# Changing a minibinder against a DUF3168 protein

A loop tryptophan, flanked by an arginine and a glutamine, marks this site on a DUF3168 domain-containing protein from Lactobacillaceae. Beside it lies a helix with a second tryptophan and several basic residues.

Target sequence: MTLSEWYEDAQAQLTADGLNPVFVQPDVKSTLPLVFVNVHVDSDMSSKTGTLSSVGQQVDIYDSIDTPPAEWEDFVRKVKWSLSKVTRWQSLTASNSIDTSMGDSTPLRRCMLIITLEGDY

Starting 88-residue minibinder: SNFSKYKGRDREIAETLARKAPELSDEDIAIVVDAGRQGRVPEKFKGKISRDLVERIRKTAAYFEYRDENMMFKLMYAAELVEKELDQ

In silico complex, binder last:
Amino acid sequence: MTLSEWYEDAQAQLTADGLNPVFVQPDVKSTLPLVFVNVHVDSDMSSKTGTLSSVGQQVDIYDSIDTPPAEWEDFVRKVKWSLSKVTRWQSLTASNSIDTSMGDSTPLRRCMLIITLEGDY
Amino acid sequence: SNFSKYKGRDREIAETLARKAPELSDEDIAIVVDAGRQGRVPEKFKGKISRDLVERIRKTAAYFEYRDENMMFKLMYAAELVEKELDQ
Repeated sequence: MTLSEWYEDAQAQLTADGLNPVFVQPDVKSTLPLVFVNVHVDSDMSSKTGTLSSVGQQVDIYDSIDTPPAEWEDFVRKVKWSLSKVTRWQSLTASNSIDTSMGDSTPLRRCMLIITLEGDY
Repeated sequence: SNFSKYKGRDREIAETLARKAPELSDEDIAIVVDAGRQGRVPEKFKGKISRDLVERIRKTAAYFEYRDENMMFKLMYAAELVEKELDQ
């Protein structure tokens, strides 16, 4: 699977699951909650049993600070599950924070996911 | 070991399941790992899957939800592949 194919599949899967994927930097007018498919970082992994390419794909989940915590955690879990269907047997790491970087200092809920994509991406 | 054919993360997954997932036999674990890696149930296992296996994989996934979330997602994916094969 090429990285371009992964992006297309991720958009299709997140949309089908009702999760509002976006692929350009959101701003204060963006509809929340949203799933921002952000940048990726390439790395080269080699092992004695073969050579692997690795991509660290960042995905940011945003919602209003006013969203109840249970609804927020449910949305995050749905996004992780939706992406697991696209990334198959790969690993996800997640961290939660409060983010004020959207331009008006209004705090937002944020979950940053790093998805490790191994193979010929 | 029973999982010496696996390398890296796949071997770690198999060995973790063997220690912590009493609902899964070594053959069940091989089905899970091979199906997950390949994106489909391997031909050699198509006669060895069942709805009961899907149930046991999902029960094991639930065990990992608050213990190892990545393991939970891998097990859910493998269960979906086994169920899809049975639905054909």

The structures and binding outcomes described here are computed predictions, not measurements. Each trial modifies the parent, meaning the best design so far, and all changes are to the binder.

## Trial 1

R37K + E69Y alters an arginine that rests against target W89 and a glutamate that forms a salt bridge with target K80. The modelled interaction gets weaker. The variant cannot be placed reliably; losing the charge pair may contribute, though the two changes are not separated.

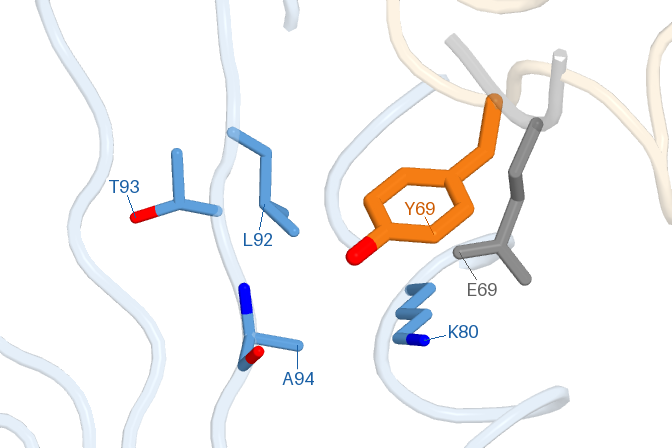
E69Y near target K80 and L92, with the old side chain gray, the new one orange and target residues blue. Each close-up shows one of several predicted models, with close polar atoms joined by dashes; the discussion ignores those that don't recur across predictions.

## Trial 2

R37F + E69F puts phenylalanine at the same contacts with target W89 and K80. The pair is predicted to be strongly deleterious. No dependable complex emerges, suggesting that aromatic rings substitute poorly for at least one of these charged residues.

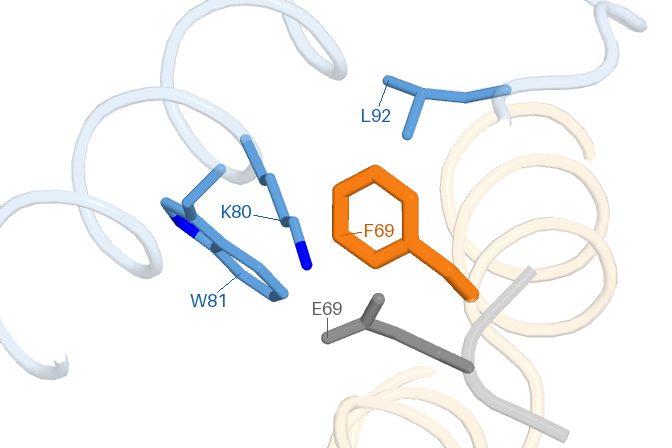
E69F beside target K80, W81 and L92.

## Trial 3

I13F + N70I enlarges a helix 1 contact with target W89 and replaces an asparagine that touches target S91 and hydrogen-bonds to the L92 backbone. By the model, this variant is less likely to bind. Its placement is uncertain, but isoleucine's side chain cannot supply that hydrogen bond.

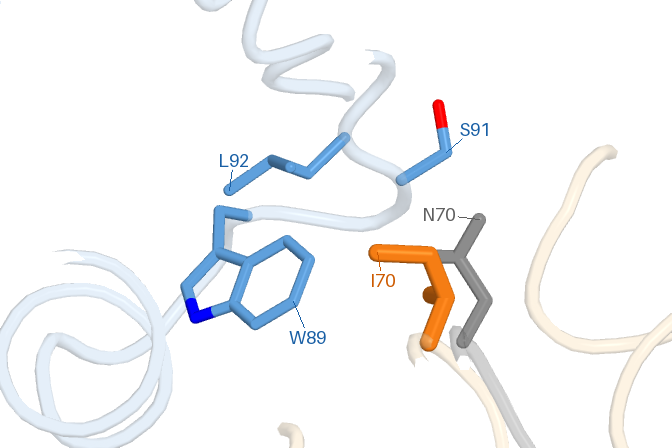
N70I among target W89, S91 and L92.

## Trial 4

In V32L + F73D, the valine only grazes target W89, while the helix 4 phenylalanine lies against target K80, W81 and S84. The result is predicted to be harmful. New contacts cannot be assigned, though a short, charged aspartate probably covers that surface poorly.

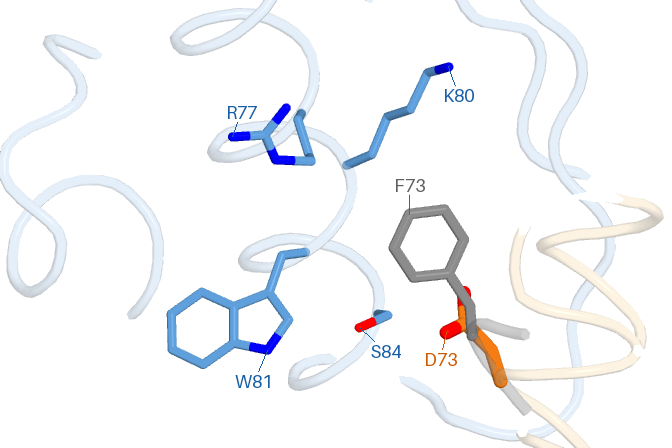
F73D facing target K80, W81 and S84.

## Trial 5

N70F + M76K replaces the asparagine bonded to the target L92 backbone and a methionine resting on target W81. The combination is predicted to be neutral, and the parent stays.

Binder F70 meets target S84, Q90 and L92, while binder K76 still reaches W81 but approaches the like charge of target R77. Elsewhere, polar links to target E118, W89 and Q90 disappear as new contacts form with Q90 and S84. Gains and losses may cancel.

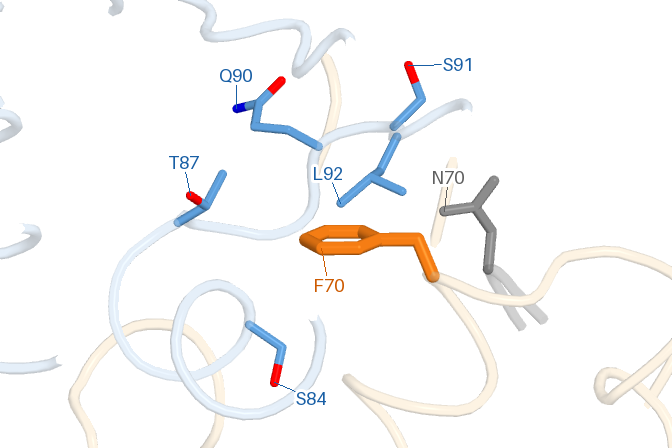
N70F with target S84, Q90 and L92.

## Trial 6

R37W + E65L + N70R + K74T changes a contact with target W89, a glancing one with target R77, and two residues that hydrogen-bond to the target strand from Q90 to L92. The modelled interaction becomes much weaker. No trustworthy arrangement is found, and disruption of the strand's hydrogen bonds is one possible cause.

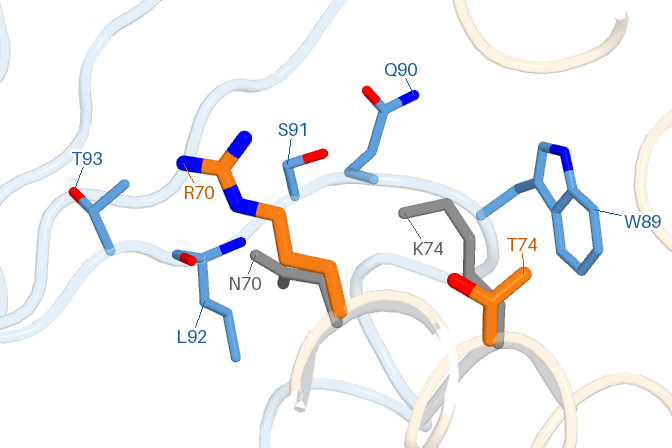
N70R + K74T overlaid on the earlier design's pose, along target W89 to T93.

## Trial 7

I13F + R37G + E69K + F73L alters two contacts with target W89, the salt bridge to target K80 and the ring against target W81. The model finds binding far less likely. It offers no clear geometry, although lysine at binder position 69 could repel K80.

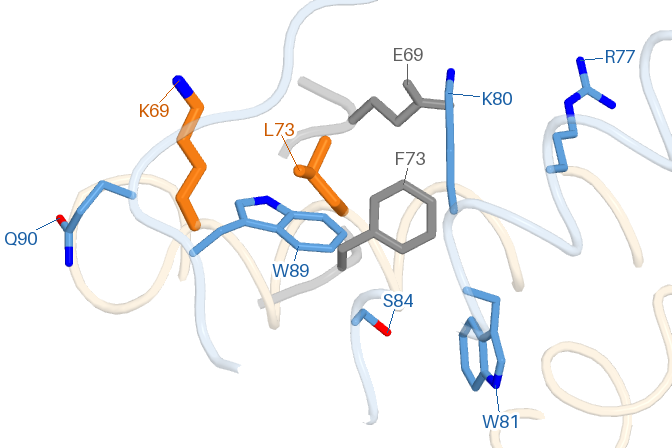
F73L + E69K near target K80, W81 and S84.

## Trial 8

P42S + K74P + M76K + Y77R changes a loop proline with no steady target contact and three helix 4 residues. Binder K74 touches target W89 and hydrogen-bonds to Q90 and S91; binder M76 and Y77 rest on target W81 and R88, respectively. The modelled interaction gets much stronger, and this variant becomes the parent.

The binder shifts on the target. Its P74 now meets target R88, its R77 lies against target W81 and K85, and its K76 stays on W81; S42 remains out of contact. Binder D10 and I13 leave target W89 for R88, with D10 forming a salt bridge, and binder R9 trades target E118 for Q90. A better fit around R88 and W81 may explain the gain, but no single change can take the credit.

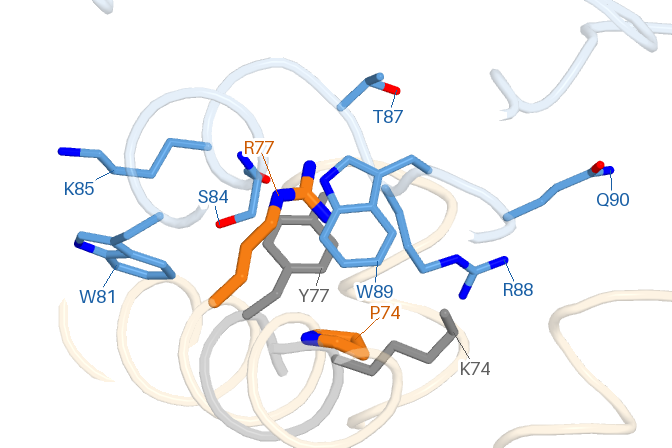
Y77R + K74P with target W81, K85, R88 and W89.

## Trial 9

I13T + E69G + K76Y + E80G affects the isoleucine on target R88, the salt bridge to target K80 and two contacts with target W81. The set is predicted to be very harmful. The complex is unresolved; the glycines remove side chains from the interface and may also loosen helix 4.

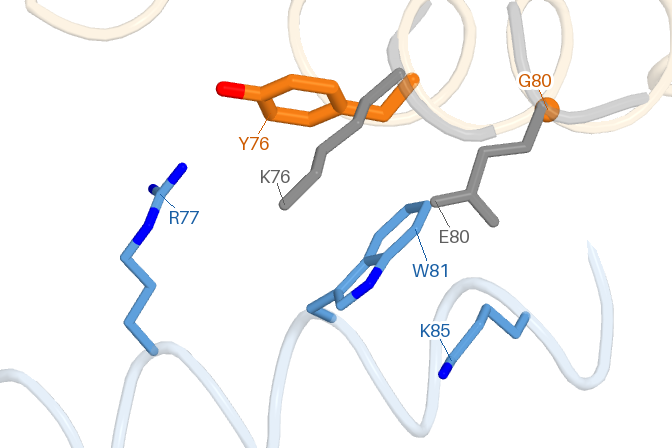
K76Y + E80G superimposed on the earlier design's pose, near target R77, W81 and K85.

## Trial 10

G36L + E69D + M72A + F73E combines marginal and close contacts. Binder G36 and M72 brush target R88 and R77, E69 pairs with target K80, and F73 touches both target tryptophans, W81 and W89. Binding becomes much less likely, by the model. No pose is reliable, and placing a charge between those rings is a plausible liability.

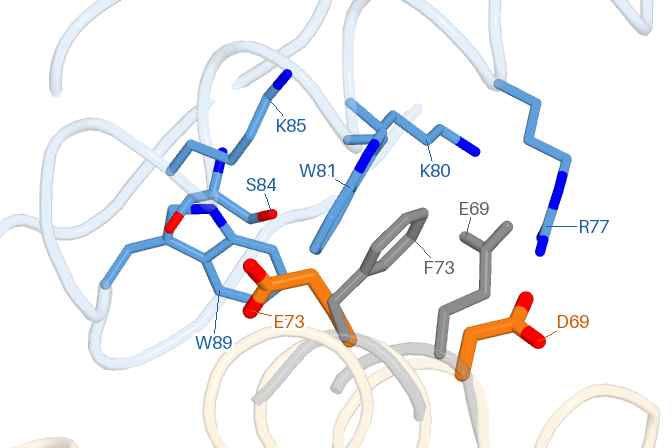
F73E + E69D laid onto the earlier design's pose, beside target K80, W81 and W89.

## Trial 11

V33I + P74R changes two neighbors of target R88, which the valine engages through a backbone hydrogen bond and the proline through packing. The modelled interaction weakens sharply.

The binder moves: its R74 hydrogen-bonds to the target Q90 backbone and its R37 pairs with target E118. Binder I33 has no steady contact, and D10 and I13 both lose target R88. The new polar links apparently fail to compensate for releasing that arginine.

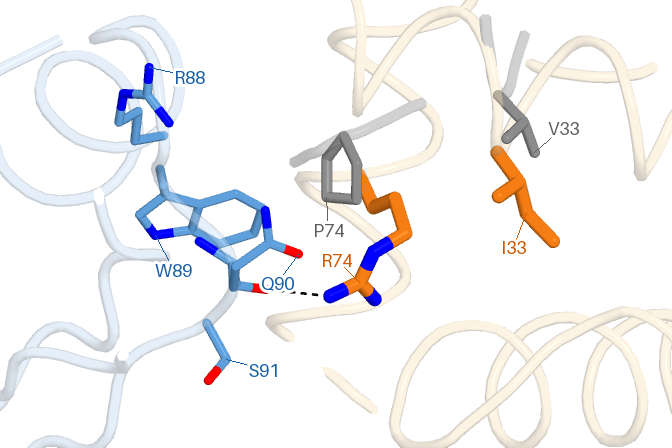
P74R + V33I near target R88, W89 and Q90.

## Trial 12

R9E + E65F replaces an arginine hydrogen-bonded to the target Q90 backbone and a glutamate that now pairs with target R77. This is predicted to be highly deleterious. With no credible complex to inspect, loss of either polar link is only a possible explanation.

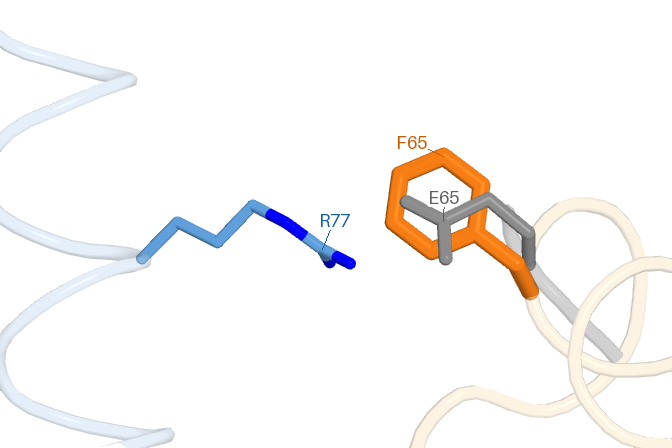
E65F overlaid on the earlier design's pose, next to target R77.

## Trial 13

R9Q + M72D changes the same partner of target Q90 and the methionine that skims target R77. The variant is far less likely to bind, by the model. Its position is undetermined; glutamine lacks arginine's reach and charge, and aspartate may destabilize helix 4.

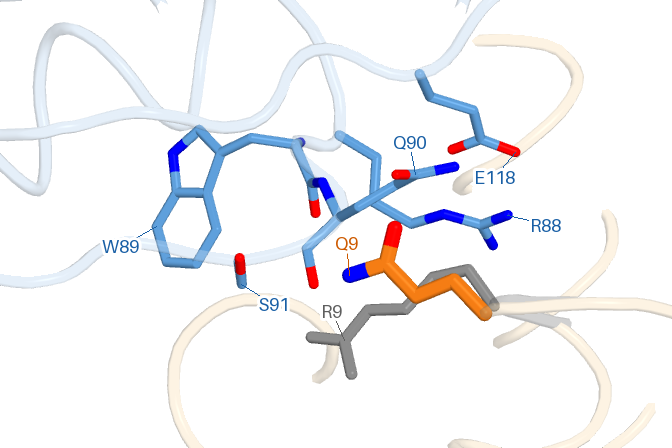
R9Q placed on the earlier design's pose, near target W89, Q90 and E118.

## Trial 14

D10Y + V33Y + M72E + P74E alters three partners of target R88, plus the methionine near target R77. A much weaker modelled interaction follows. The model settles on no arrangement, perhaps because the salt bridge is removed and bulky tyrosines crowd the space for R88.

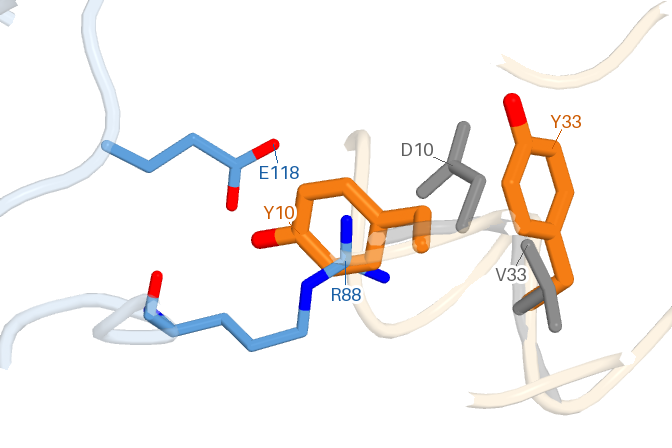
D10Y + V33Y superimposed on the earlier design's pose, with target R88 and E118.

## Trial 15

D10Y + E65W + F73Y + K76L replaces the acidic partners of target R88 and R77 and two residues on target W81. Together they are predicted to be severely harmful. Contacts are uncertain, but removing two acids facing a basic surface is probably costly.

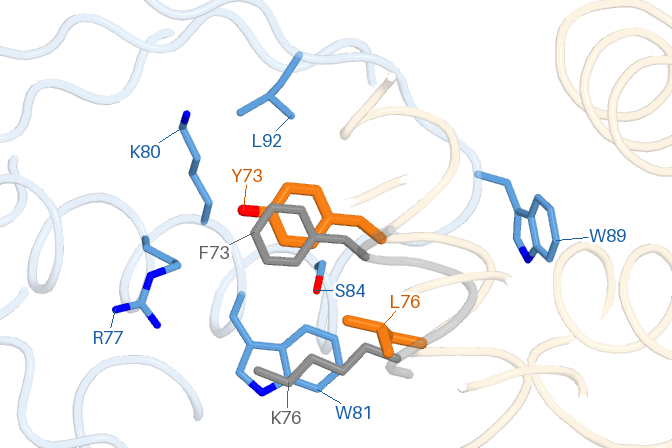
F73Y + K76L beside target R77, K80, W81 and W89.

## Trial 16

K20I + E80M changes a helix 1 lysine without a steady target contact and a helix 4 glutamate lying against target W81. The pair is predicted to be beneficial, and both changes pass into the new parent.

Binder M80 touches target K85 as well as W81, and binder R77 gains contact with target T87. Methionine's flexible, nonpolar chain probably suits the tryptophan ring and the lysine's hydrocarbon stem. Binder I20 stays out of contact, though an indirect contribution remains possible.

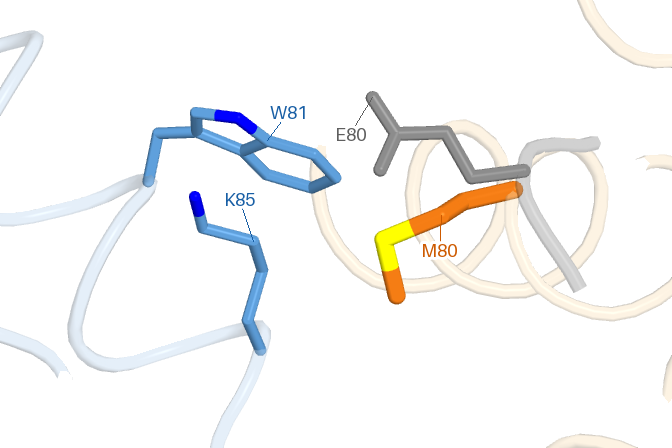
E80M with target W81 and K85.

## Trial 17

E69N + K76Q removes the charges from the partner of target K80 and from the lysine on target W81, close to target R77. The modelled interaction weakens. Binder Q76 retains W81, whereas N69 only brushes target K80 and W89. The lost salt bridge seems to outweigh any relief of repulsion near R77.

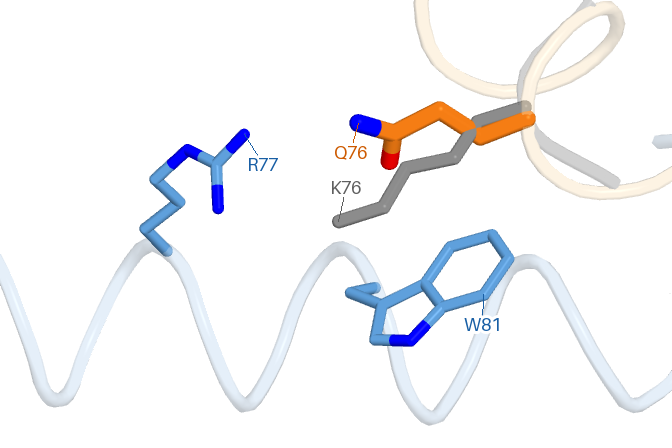
K76Q beside target R77 and W81.

## Trial 18

R37I + F73T replaces an arginine now barely reaching target R88 and the ring that contacts target K80, W81, S84 and W89. The model makes binding much less likely. It yields no dependable structure; threonine may be too small and polar to fill the ring's place.

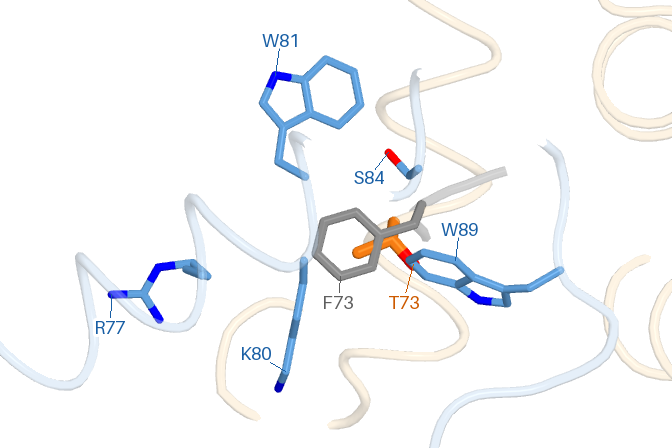
F73T among target K80, W81, S84 and W89.

## Trial 19

F73L + K76M changes that ring again, along with the lysine on target W81. The combination is predicted to be harmless, but brings no clear gain, so the parent stays.

Binder L73 keeps target W81, S84 and W89, and M76 covers W81 without a like charge near target R77. However, binder E65 loses its salt bridge and P74 loses target R88, so the effects may balance. Leucine's acceptance here suggests that the result of trial 7 reflects its other changes or its different parent.

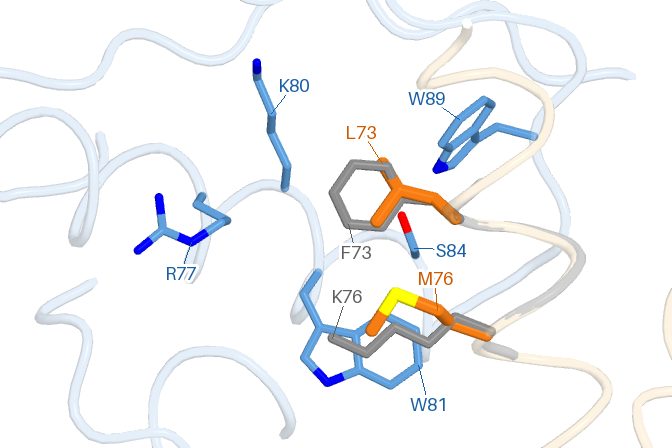
F73L + K76M facing target R77, W81, S84 and W89.

## The resulting design

The best design comes from trial 16 and carries K20I + P42S + K74P + M76K + Y77R + E80M. Its modelled interaction is much stronger than that of the starting design, and its interface is predicted with confidence.

Final sequence: SNFSKYKGRDREIAETLARIAPELSDEDIAIVVDAGRQGRVSEKFKGKISRDLVERIRKTAAYFEYRDENMMFPLKRAAMLVEKELDQ

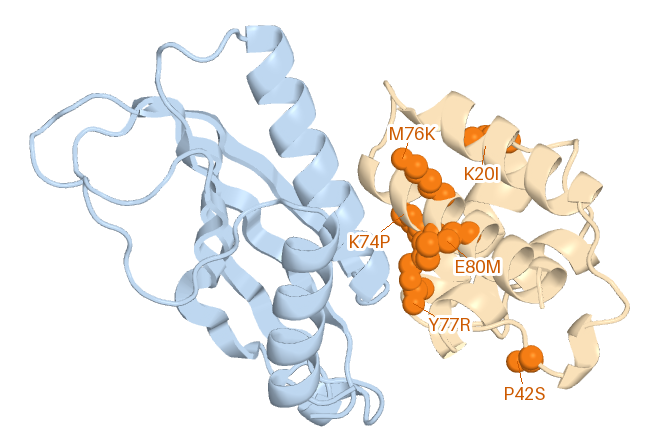
The whole final complex, with the target pale blue, the binder pale orange and side chains that differ from the start as orange spheres.

## What this target wants from a binder

The predictions favor nonpolar packing around target W81, supplied by binder helix 4. Position 73 suits a sizable hydrophobic residue, with phenylalanine retained and leucine tolerated alongside M76. Long side chains complete the patch: lysine or methionine at 76, arginine at 77 and methionine at 80.

They also favor surrounding target R88 with binder D10, I13, V33 and P74, which combine a salt bridge, compact packing and a backbone hydrogen bond. Binder glutamates at 65 and 69 complement target R77 and K80, while binder R9 and N70 provide hydrogen bonds along the target stretch from W89 to L92.

Because every trial combines changes, these preferences are inferences. The predictions argue against acidic or small polar residues at binder position 73, stripping the acids at 10, 65 and 69, putting glycines in the contact face of helix 4, and adding bulk around target R88.